# Side-chain substitutions in an antibody Fv directed at a DUF424 family protein

The target is a DUF424 family protein from Candidatus Lokiarchaeota archaeon.

Target sequence (residues cited without a chain prefix): MKVYIKLHNKPSGQVIAVCDADLLGKVIKTKKLSINVSTGFYKGELISIEEAINILKNASNFNIIGSNIIAAVVRNKIIPDTAILKINNIPLAMKFII

Starting Fv (heavy chain HC and light chain LC, each numbered sequentially): VH: EVQLVESGGGLVQPGGSLRLSCAASGYTFSDYVINWVRQAPGKGLEWVGDINTKTGKTNYNQNFKDRFTISRDKSKNTAYLQMNSLRAEDTAVYYCARSDRELFPGIMTYYWGQGTLVTVSS VL: DIQMTQSPSSLSASVGDRVTITCRASESNSFFGGNFRNWFQQKPGKAPKLLIYSAFLLQSGVPSRFSGSGSGTDFTLTISSLQPEDFATYYCHQLSLGSSAFGQGTKVEIK

Structure prediction before any mutation:
């Protein structure tokens, strides 16, 4: 199972974007929210979930979306369950340290 | 209960300096971020900057970074806003507000003080 | 720095009306770029109160007549049936890594 990972280096810190590969470029909508899994933010290297978990274990700031990557992140206790949102049954999580 | 109390406001002449204090209680000070937000009379809210009270790291609205400095004293559970080279347009109520150090989309908290008035006038 | 532009600057409405306030961020990056989009309510002489966080989530104790939505650079606050206690100024807000910004505010007056 593969995911896209992109590292965004900003003056305020590094942000790591990860999405399940099959979600890239899709728009996820509810009545209240429209979320674009945009190639500009998520399309980086295509890697295994195991490789992505090794990177995320040490990450301070990340934005991840998709049932496969979220299940792995929860299983590896990288984020608490309370950090997960579901938008139209697609799970996403973000963690940012100020 | 979480409380934030601003103090140190008052009347100051243009070109002067003033230090505001934000005394925090009812929670573990180093677990949160303290923001400074101001509001000129009849105007909107303007974010001044923030401080991670654990690390001392600060962020500023670019309009203020040359004249204003945010700091904290962990032993006193207090954040400070040092304002220098004050101008009439700096007249405002200054709030401190506690926000989360770790940001998650599913939970967010804000606690605000009551504000302290700073008047910059001849 | 990000600018947040609210519309309208003020409005007058009757009790029971549906009210919509919009906010546009100056950058095209959306919610996913680490941008948390919030709405605050402020009554005269009081500190602001968080109503909506993460674009659409209601803070504890906020009545269900308040709702938020968002897409791209645009997000909205809706009051489905305006009540007398909703007379206030509303601010959109974006919290990002390293920065924070408020819109200029929308004053809601009840006819």
């Amino acid at each position: 199972m593969k995911v896209y990972i992109k590292l965004h280096n900003k003056p305020s810190g590094q942000v790591i974007a990860v999405c399940d590969a099959d979600l890239l470029g899709k728009v996820i909508k509810t009545k209240k929210l429209s979320i674009n899994v945009s190639t500009g933010f998520y399309k980086g290297e295509l890697i295994s979930i195991e490789e992505a978990i090794n990177i995320l274990k040490n990450a301070s700031n990340f934005n991840i979306i998709g049932s496969n990557i979220i299940a792995a992140v929860v299983r590896n206790k990288i984020i608490p369950d309370t950090a997960i949102l579901k938008i139209n049954n697609i799970p996403l999580a973000m963690k940012f340290i100020i | 209960e979480v409380q934030l109390v601003e103090s140190g406001g008052g009347l100051v002449q243009p070109g002067g300096s003033l230090r505001l204090s934000c005394a925090a209680s009812g929670y573990t000070f180093s677990d949160y971020v303290i923001n400074w937000v101001r509001q000129a009379p009849g105007k909107g809210l303007e974010w001044v900057g923030d401080i991670n009270t654990k690390t001392g790291k600060t962020n500023y609205n670019q309009n203020f970074k040359d004249r204003f400095t945010i700091s904290r004293d962990k032993s006193k559970n207090t954040a400070y806003l040092q304002m220098n080279s004050l101008r009439a347009e700096d007249t405002a109520v200054y709030y401190c507000a506690r926000s989360d150090r770790e940001l998650f989309p599913g939970i967010m908290t804000y606690y605000w003080g009551q504000g302290t008035l700073v008047t910059v006038s001849s | 720095d990000i600018q947040m532009t609210q519309s309208p600057s003020s409005l007058s409405a009757s009790v029971g009306d549906r009210v919509t306030i919009t906010c546009r961020a100056s950058e095209s990056n959306s919610f996913f770029g680490g941008n948390f989009r919030n709405w605050f309510q402020q009554k005269p002489g009081k500190a602001p109160k968080l109503l909506i966080y993460s674009a659409f989530l209601l803070q504890s104790g906020v009545p269900s007549r308040f709702s938020g939505s968002g897409s791209g650079t645009d997000f909205t606050l809706t009051i489905s049936s305006l009540q007398p206690e909703d007379f206030a100024t509303y601010y959109c807000h974006q919290l990002s890594l390293g920065s924070s910004a408020f819109g200029q505010g929308t004053k809601v007056e009840i006819k």

All structures and outcomes come from computation, and none was measured experimentally.

1. The substitution HC D100R ranks better than the starting design and becomes the parent. Both aspartate and arginine only graze the target's Ile98 from CDR-H3, so the contacts do not explain the gain. The reversal of charge may act through longer-range electrostatics.

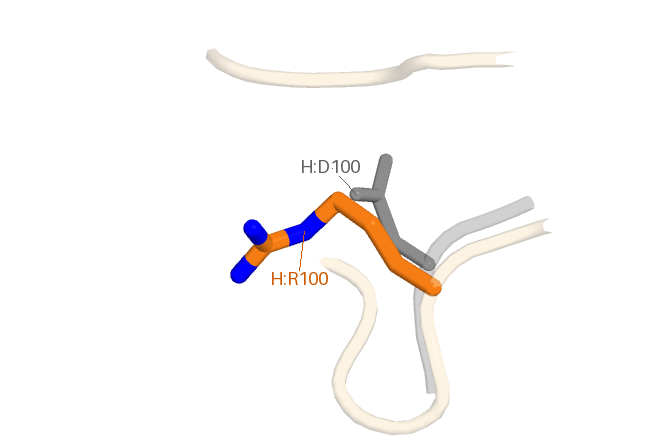
HC D100R, with no target residue near enough to draw; close-ups show the old side chain in gray, the new in orange and target residues in blue. Throughout, dashed lines are the polar contacts of just the one model drawn; the discussion ignores those that don't recur across predictions.

2. With HC E102L and LC L97P, predicted affinity decreases sharply, and the parent is kept. HC residue 102 lies against Ile97 either way. In CDR-L3, LC Leu97 hydrogen-bonds through its backbone to Ser12 and contacts Ser12, Gly13 and Asn61, whereas proline reaches only Phe96. That loss is a plausible cause, although the substitutions are not separated.

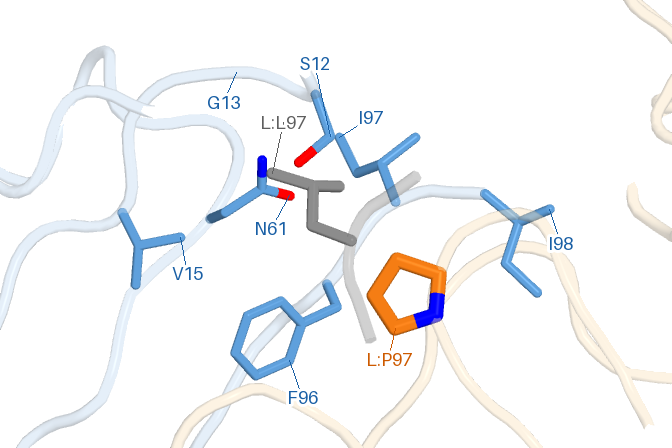
LC L97P with target Ser12, Gly13, Asn61 and Phe96.

3. LC N35G with LC S96E is superior by the score, and both are carried forward. LC Gly35 in CDR-L1 brushes Phe96 as well as the Met94 that asparagine approached. LC Glu96 comes marginally into contact with Lys10, where serine had no steady partner. Greater loop freedom or charge attraction could contribute, but such faint contacts establish neither.

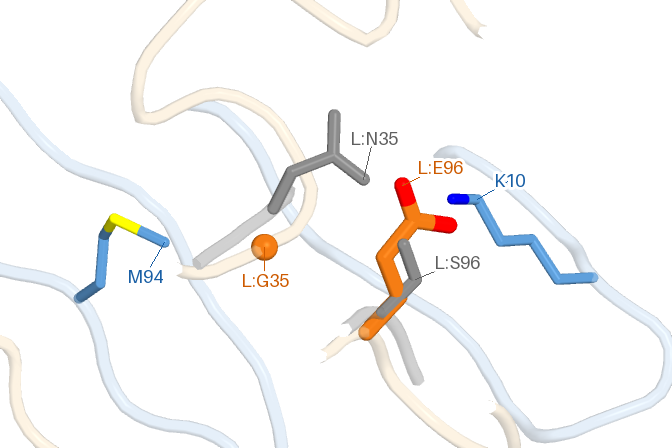
LC N35G and LC S96E with target Lys10 and Met94.

4. Combining HC E102Y, HC F104L, LC G35N and LC L97P makes the modelled interaction much weaker, and none is retained. HC Tyr102 adds Lys95 and LC Asn35 rests on Met94, but HC Leu104 keeps only Ala83 of the patch that phenylalanine covered with Pro80 and Lys95. LC Pro97 holds the Ser12 bond while exchanging Gly13 and Asn61 for Val15. The pose shifts and LC Phe31 and Phe32 both leave Ile35, so the damage may be distributed across the interface.

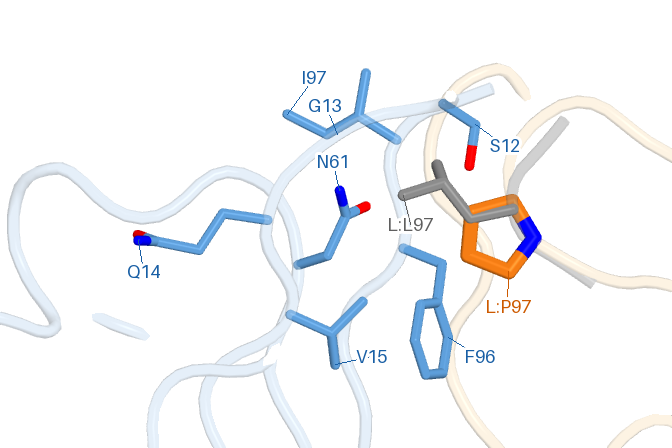
LC L97P with target Ser12, Gly13, Val15, Asn61 and Phe96.

5. HC R101N leaves the ranking essentially unchanged and is not adopted. Either residue forms a backbone-to-backbone hydrogen bond with Ile98. Because this bond needs no particular side chain, the long, charged arginine appears dispensable.

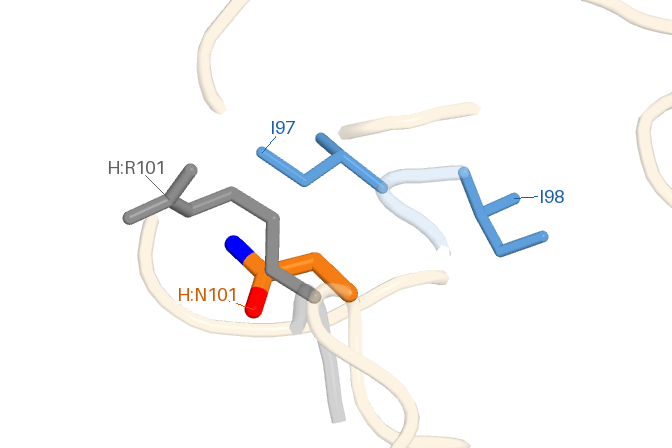
HC R101N beside target Ile97 and Ile98.

6. The design carrying HC P105I and LC G33E ranks level with the parent, which stays. Unlike proline, HC Ile105 has an amide hydrogen to donate, and it pairs with the backbone of Met94 while extending its packing from Leu85 and Met94 to Leu92 and Ala93. LC Glu33 trades glycine's backbone bond to Asn63 for a hydrogen bond to Ser38 and contact with Phe41. HC Glu102 also gains a salt bridge to Lys95. These gains may be offset as HC Leu103 stops packing against Phe96 and LC Phe32 leaves Leu85 and Met94.

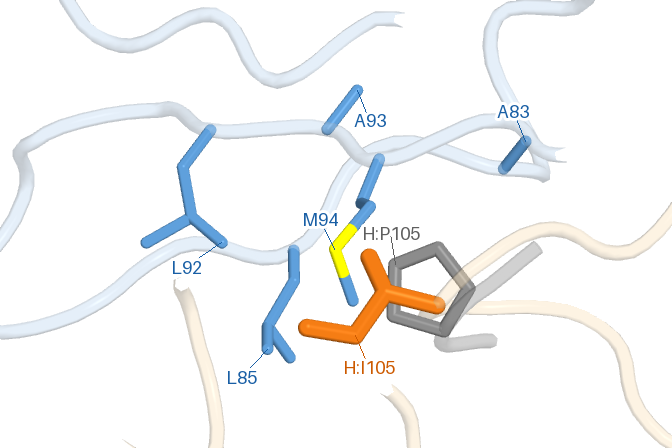
HC P105I with target Leu85, Leu92, Ala93 and Met94.

7. LC G35D together with LC F36W ranks far worse and is discarded. LC Trp36 covers Met94 and Phe96 as phenylalanine did, and LC Asp35 is barely in contact with Met94. Elsewhere, LC Phe56 loses Leu85, and HC Glu102 swaps packing on Ile97 for the Lys95 salt bridge. A charge and a larger ring beside this hydrophobic strand may be hard to accommodate, though the contacts say little about so large a loss.

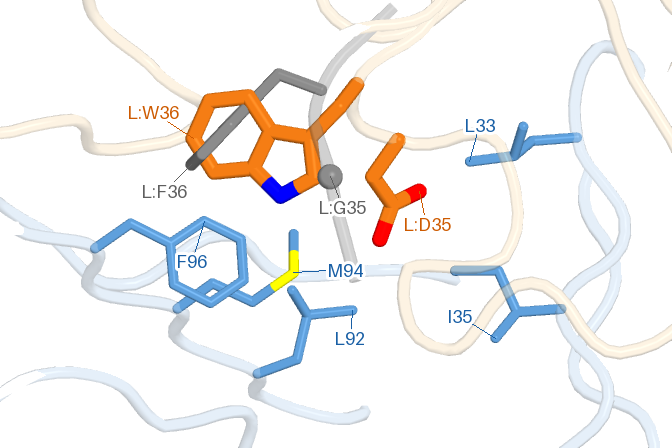
LC F36W and LC G35D with target Leu33, Ile35, Leu92, Met94 and Phe96.

8. HC K57R, HC L103Y, HC P105R and LC F31L give a design that is greatly inferior by the score, so the parent stands. HC Arg57 gains a hydrogen bond to the Ser12 backbone, and HC Tyr103 preserves leucine's contacts. HC Arg105, however, trades Met94 for Ile84 and brings a charge to nonpolar surface. LC Leu31 moves from Leu33 and Ile35 to Val15, Phe41 and Asn63, while LC Phe32 loses Ile35, Leu85 and its Asn63 bond. Either the charge or the rearranged CDR-L1 could be responsible.

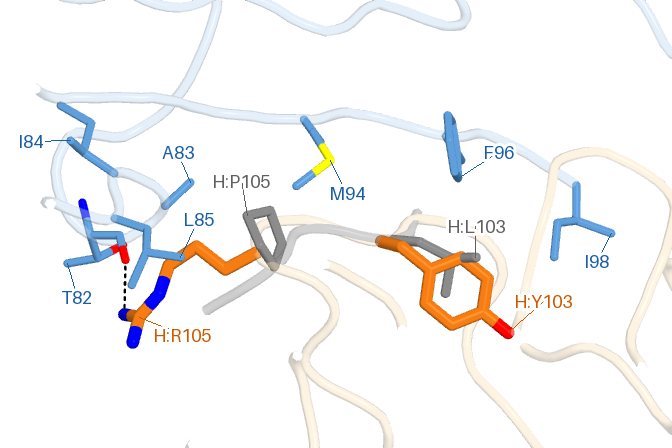
HC P105R and HC L103Y with target Ile84, Leu85, Met94, Phe96 and Ile98.

9. Predicted affinity decreases with HC V33M, HC R101Y, LC F56I and LC L97T, which are all dropped. The HC substitutions preserve the existing contacts with Ile98. In CDR-L2, LC Ile56 keeps Leu33 but no longer spans Leu85 and Ile87, and LC Thr97 gives up the Ser12 bond and merely skims the target. The smaller LC side chains probably leave these surfaces underfilled.

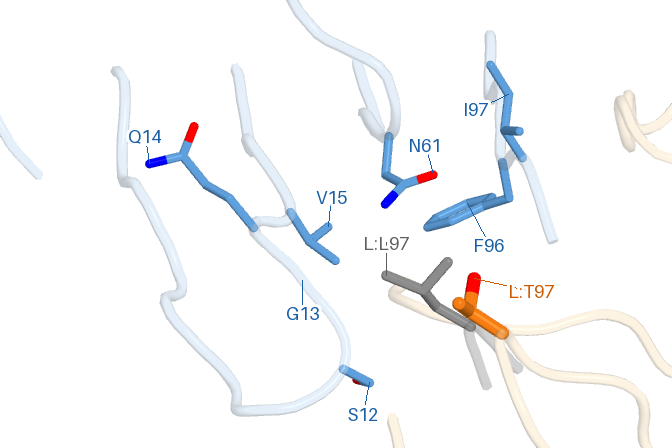
LC L97T with target Ser12, Gly13, Asn61, Phe96 and Ile97.

10. Under HC N52V and LC E96W the modelled interaction gets far weaker, and the parent is unchanged. In CDR-H2, HC Asn52 hydrogen-bonds to the backbone of Ile98, whereas valine can only lean against that residue. LC Trp96 finds no steady partner and forfeits the slight approach to Lys10. Both remove a polar group, and a new bond from HC Arg101 to Ile98 evidently does not compensate.

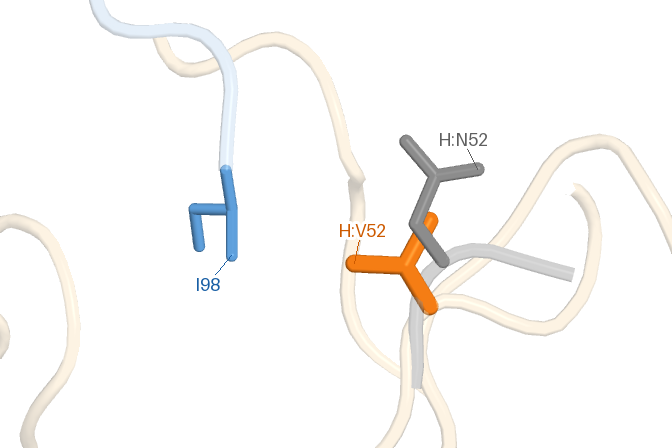
HC N52V beside target Ile98.

11. A design with HC D50V, HC L103F, HC F104N and LC F36Y ranks much worse and is set aside. HC residue 50 remains peripheral. HC Phe103 keeps Phe96 but loses Ile98, HC Asn104 loses Pro80 and Lys95, and LC Tyr36 loses Phe96. The common theme is diminished nonpolar packing. As in design 4, a smaller residue at HC 104 retains only Ala83, which suggests that the ring matters.

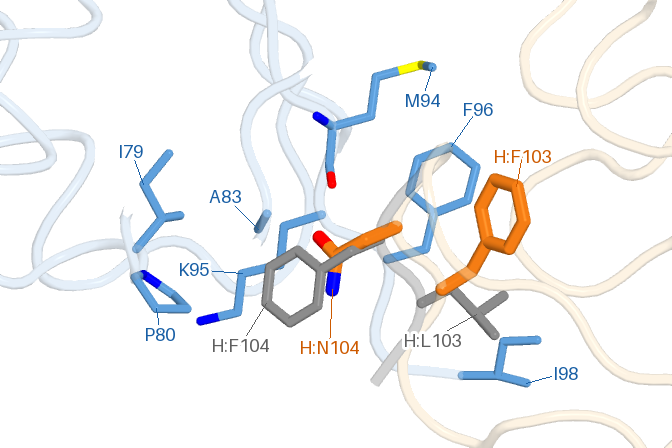
HC L103F and HC F104N with target Pro80, Ala83, Lys95, Phe96 and Ile98.

12. HC V33W alone lowers predicted affinity steeply, so valine stays. The CDR-H1 tryptophan still contacts Ile98 and even adds a hydrogen bond to its backbone. However, HC Arg101 loses its own backbone bond to Ile98, HC Pro105 leaves Leu85 and LC Phe31 leaves Leu33. The bulky indole seems to win a local bond by unseating the wider interface.

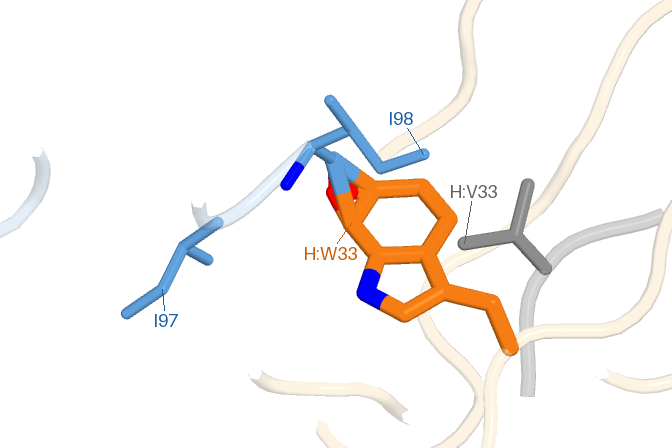
HC V33W beside target Ile97 and Ile98.

13. LC L97Y paired with LC G98I is far inferior by the score, and neither is kept. LC Tyr97 reaches Lys10 and Val15 but surrenders Gly13, Asn61 and the Ser12 hydrogen bond, while LC Ile98 presses against Ser12. LC Phe31 also slips from Leu33 and Ile35 toward Met94. The added bulk in CDR-L3 may displace the neighbouring CDR-L1.

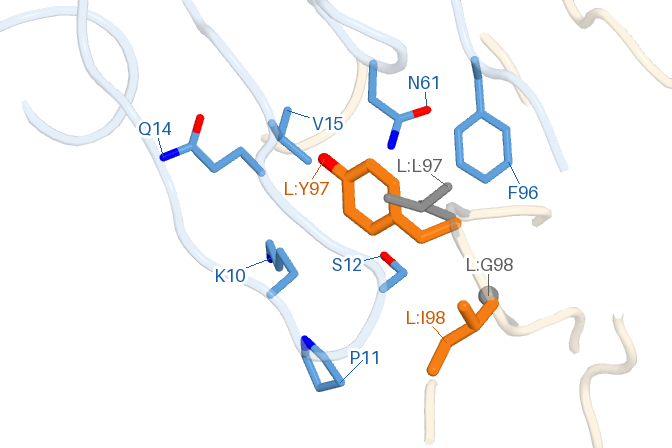
LC L97Y and LC G98I with target Lys10, Ser12, Val15, Asn61 and Phe96.

14. With HC R101N, HC P105I, HC G106A and LC G33E, the modelled interaction gets stronger, and this design becomes the parent. HC Asn101 keeps the Ile98 bond. As in design 6, HC Ile105 pairs with Met94, LC Glu33 engages Ser38 and Phe41, and HC Glu102 bridges to Lys95. The new feature is HC Ala106, whose methyl group rests on Ala83 where glycine only brushed Leu85. The other substitutions were neutral in designs 5 and 6, so alanine may tip the balance, but it is never tested alone and the benefit could require the combination.

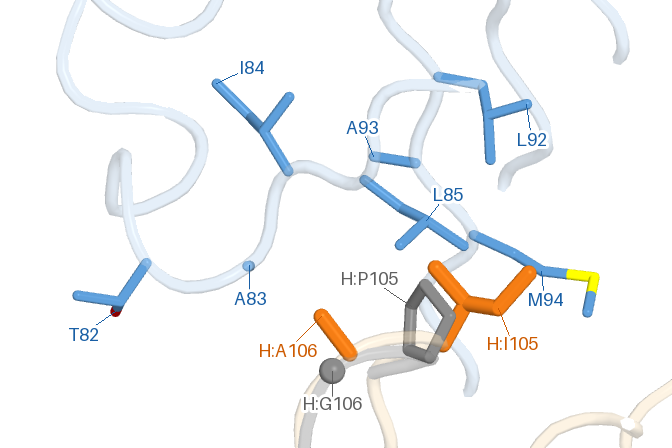
HC P105I and HC G106A with target Ala83, Leu85, Leu92, Ala93 and Met94.

15. HC L103F with LC F31Y ranks worse, leaving the parent in place. HC Phe103 reproduces leucine's backbone bond to Phe96 and its packing against Ile98. LC Tyr31 keeps Leu33 but loses Ile35, and LC Phe32 loses Ala93. The visible losses lie in CDR-L1, hinting that a hydroxyl suits this nonpolar patch poorly.

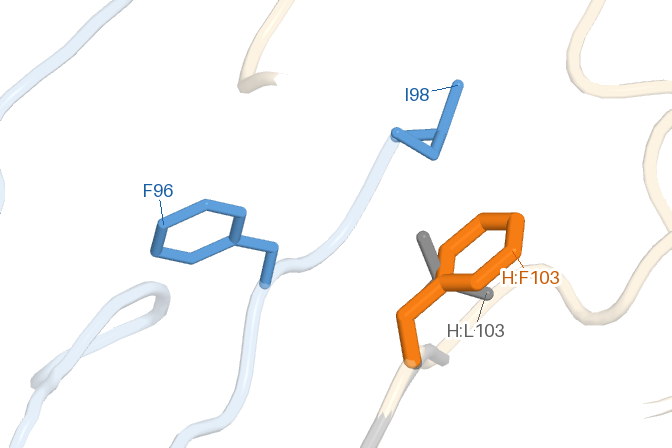
HC L103F beside target Phe96 and Ile98.

16. LC G98A makes no appreciable difference to predicted affinity and is not taken up. Alanine packs against Ser12, which glycine scarcely reached, but LC Leu97 loses its hydrogen bond to the same residue. The two effects may cancel.

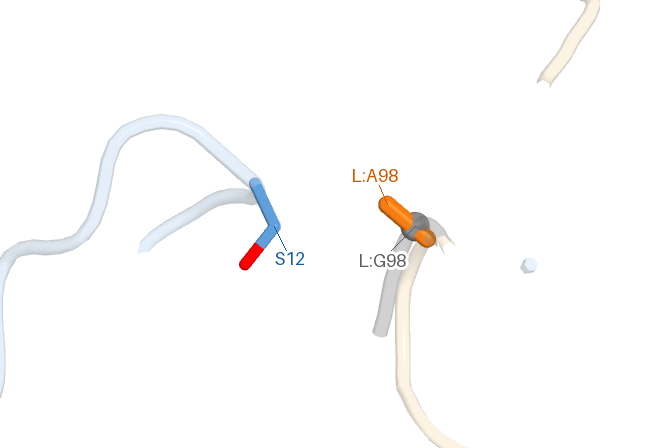
LC G98A beside target Ser12.

17. By the score, LC F32W is on a par with the parent, which is retained. Tryptophan keeps Ile35, Leu92 and the backbone bond to Asn63, but no longer packs against Asn63, Ala93 or Met94. LC Phe56 meanwhile gains Lys32. The site appears to tolerate a larger ring without rewarding it.

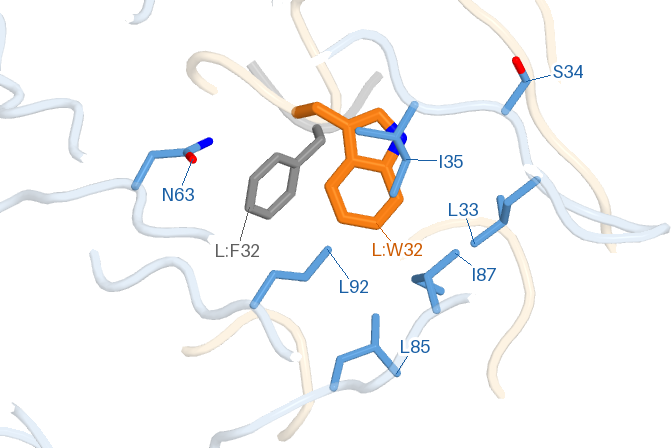
LC F32W with target Ile35, Asn63 and Leu92.

Design 14 is the best overall and ranks far better than the start, with a confidently predicted interface. It carries HC D100R, R101N, P105I and G106A, and LC G33E, N35G and S96E.

Final sequence: VH: EVQLVESGGGLVQPGGSLRLSCAASGYTFSDYVINWVRQAPGKGLEWVGDINTKTGKTNYNQNFKDRFTISRDKSKNTAYLQMNSLRAEDTAVYYCARSRNELFIAIMTYYWGQGTLVTVSS VL: DIQMTQSPSSLSASVGDRVTITCRASESNSFFEGGFRNWFQQKPGKAPKLLIYSAFLLQSGVPSRFSGSGSGTDFTLTISSLQPEDFATYYCHQLELGSSAFGQGTKVEIK

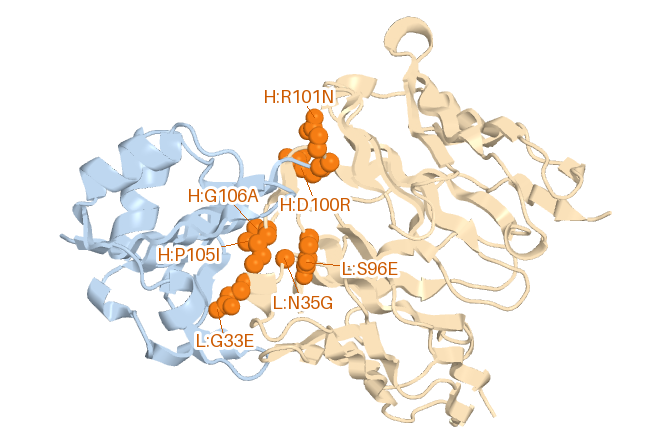
The final complex, with the target in pale blue, the binder in pale orange and side chains that differ from the start as orange spheres.

The predictions favor a CDR-H3 that follows the target's last strand, with HC residues 101, 103 and 105 bonded backbone to backbone with Ile98, Phe96 and Met94. HC 101 accepts arginine or asparagine. The preferred combination has glutamate at HC 102 facing Lys95, leucine at 103, phenylalanine at 104 over Pro80 and Ala83, isoleucine at 105 against Leu85 and Leu92, and alanine at 106. Around Ile98, the models favor a compact HC Val33, a hydrogen-bonding HC Asn52 and arginine over aspartate at HC 100.

On the light chain, they favor phenylalanines at LC 31, 32, 36 and 56 to cover the hydrophobic surface formed by Leu33, Ile35, Leu85, Ile87, Leu92, Met94 and Phe96, with tryptophan tolerated at LC 32. Leucine at LC 97 fits the Ser12 loop, and every design replacing it ranks worse. LC Glu33, Gly35 and Glu96 belong to improved designs, although their separate contributions are unknown.

The predictions disfavor tryptophan at HC 33 most clearly. On the weaker evidence of combined substitutions, they also argue against bulk at LC 97 and 98, smaller side chains at HC 104 or LC 56, and charges or hydroxyls against the nonpolar surface. An added contact tends not to improve the ranking when established ones are lost.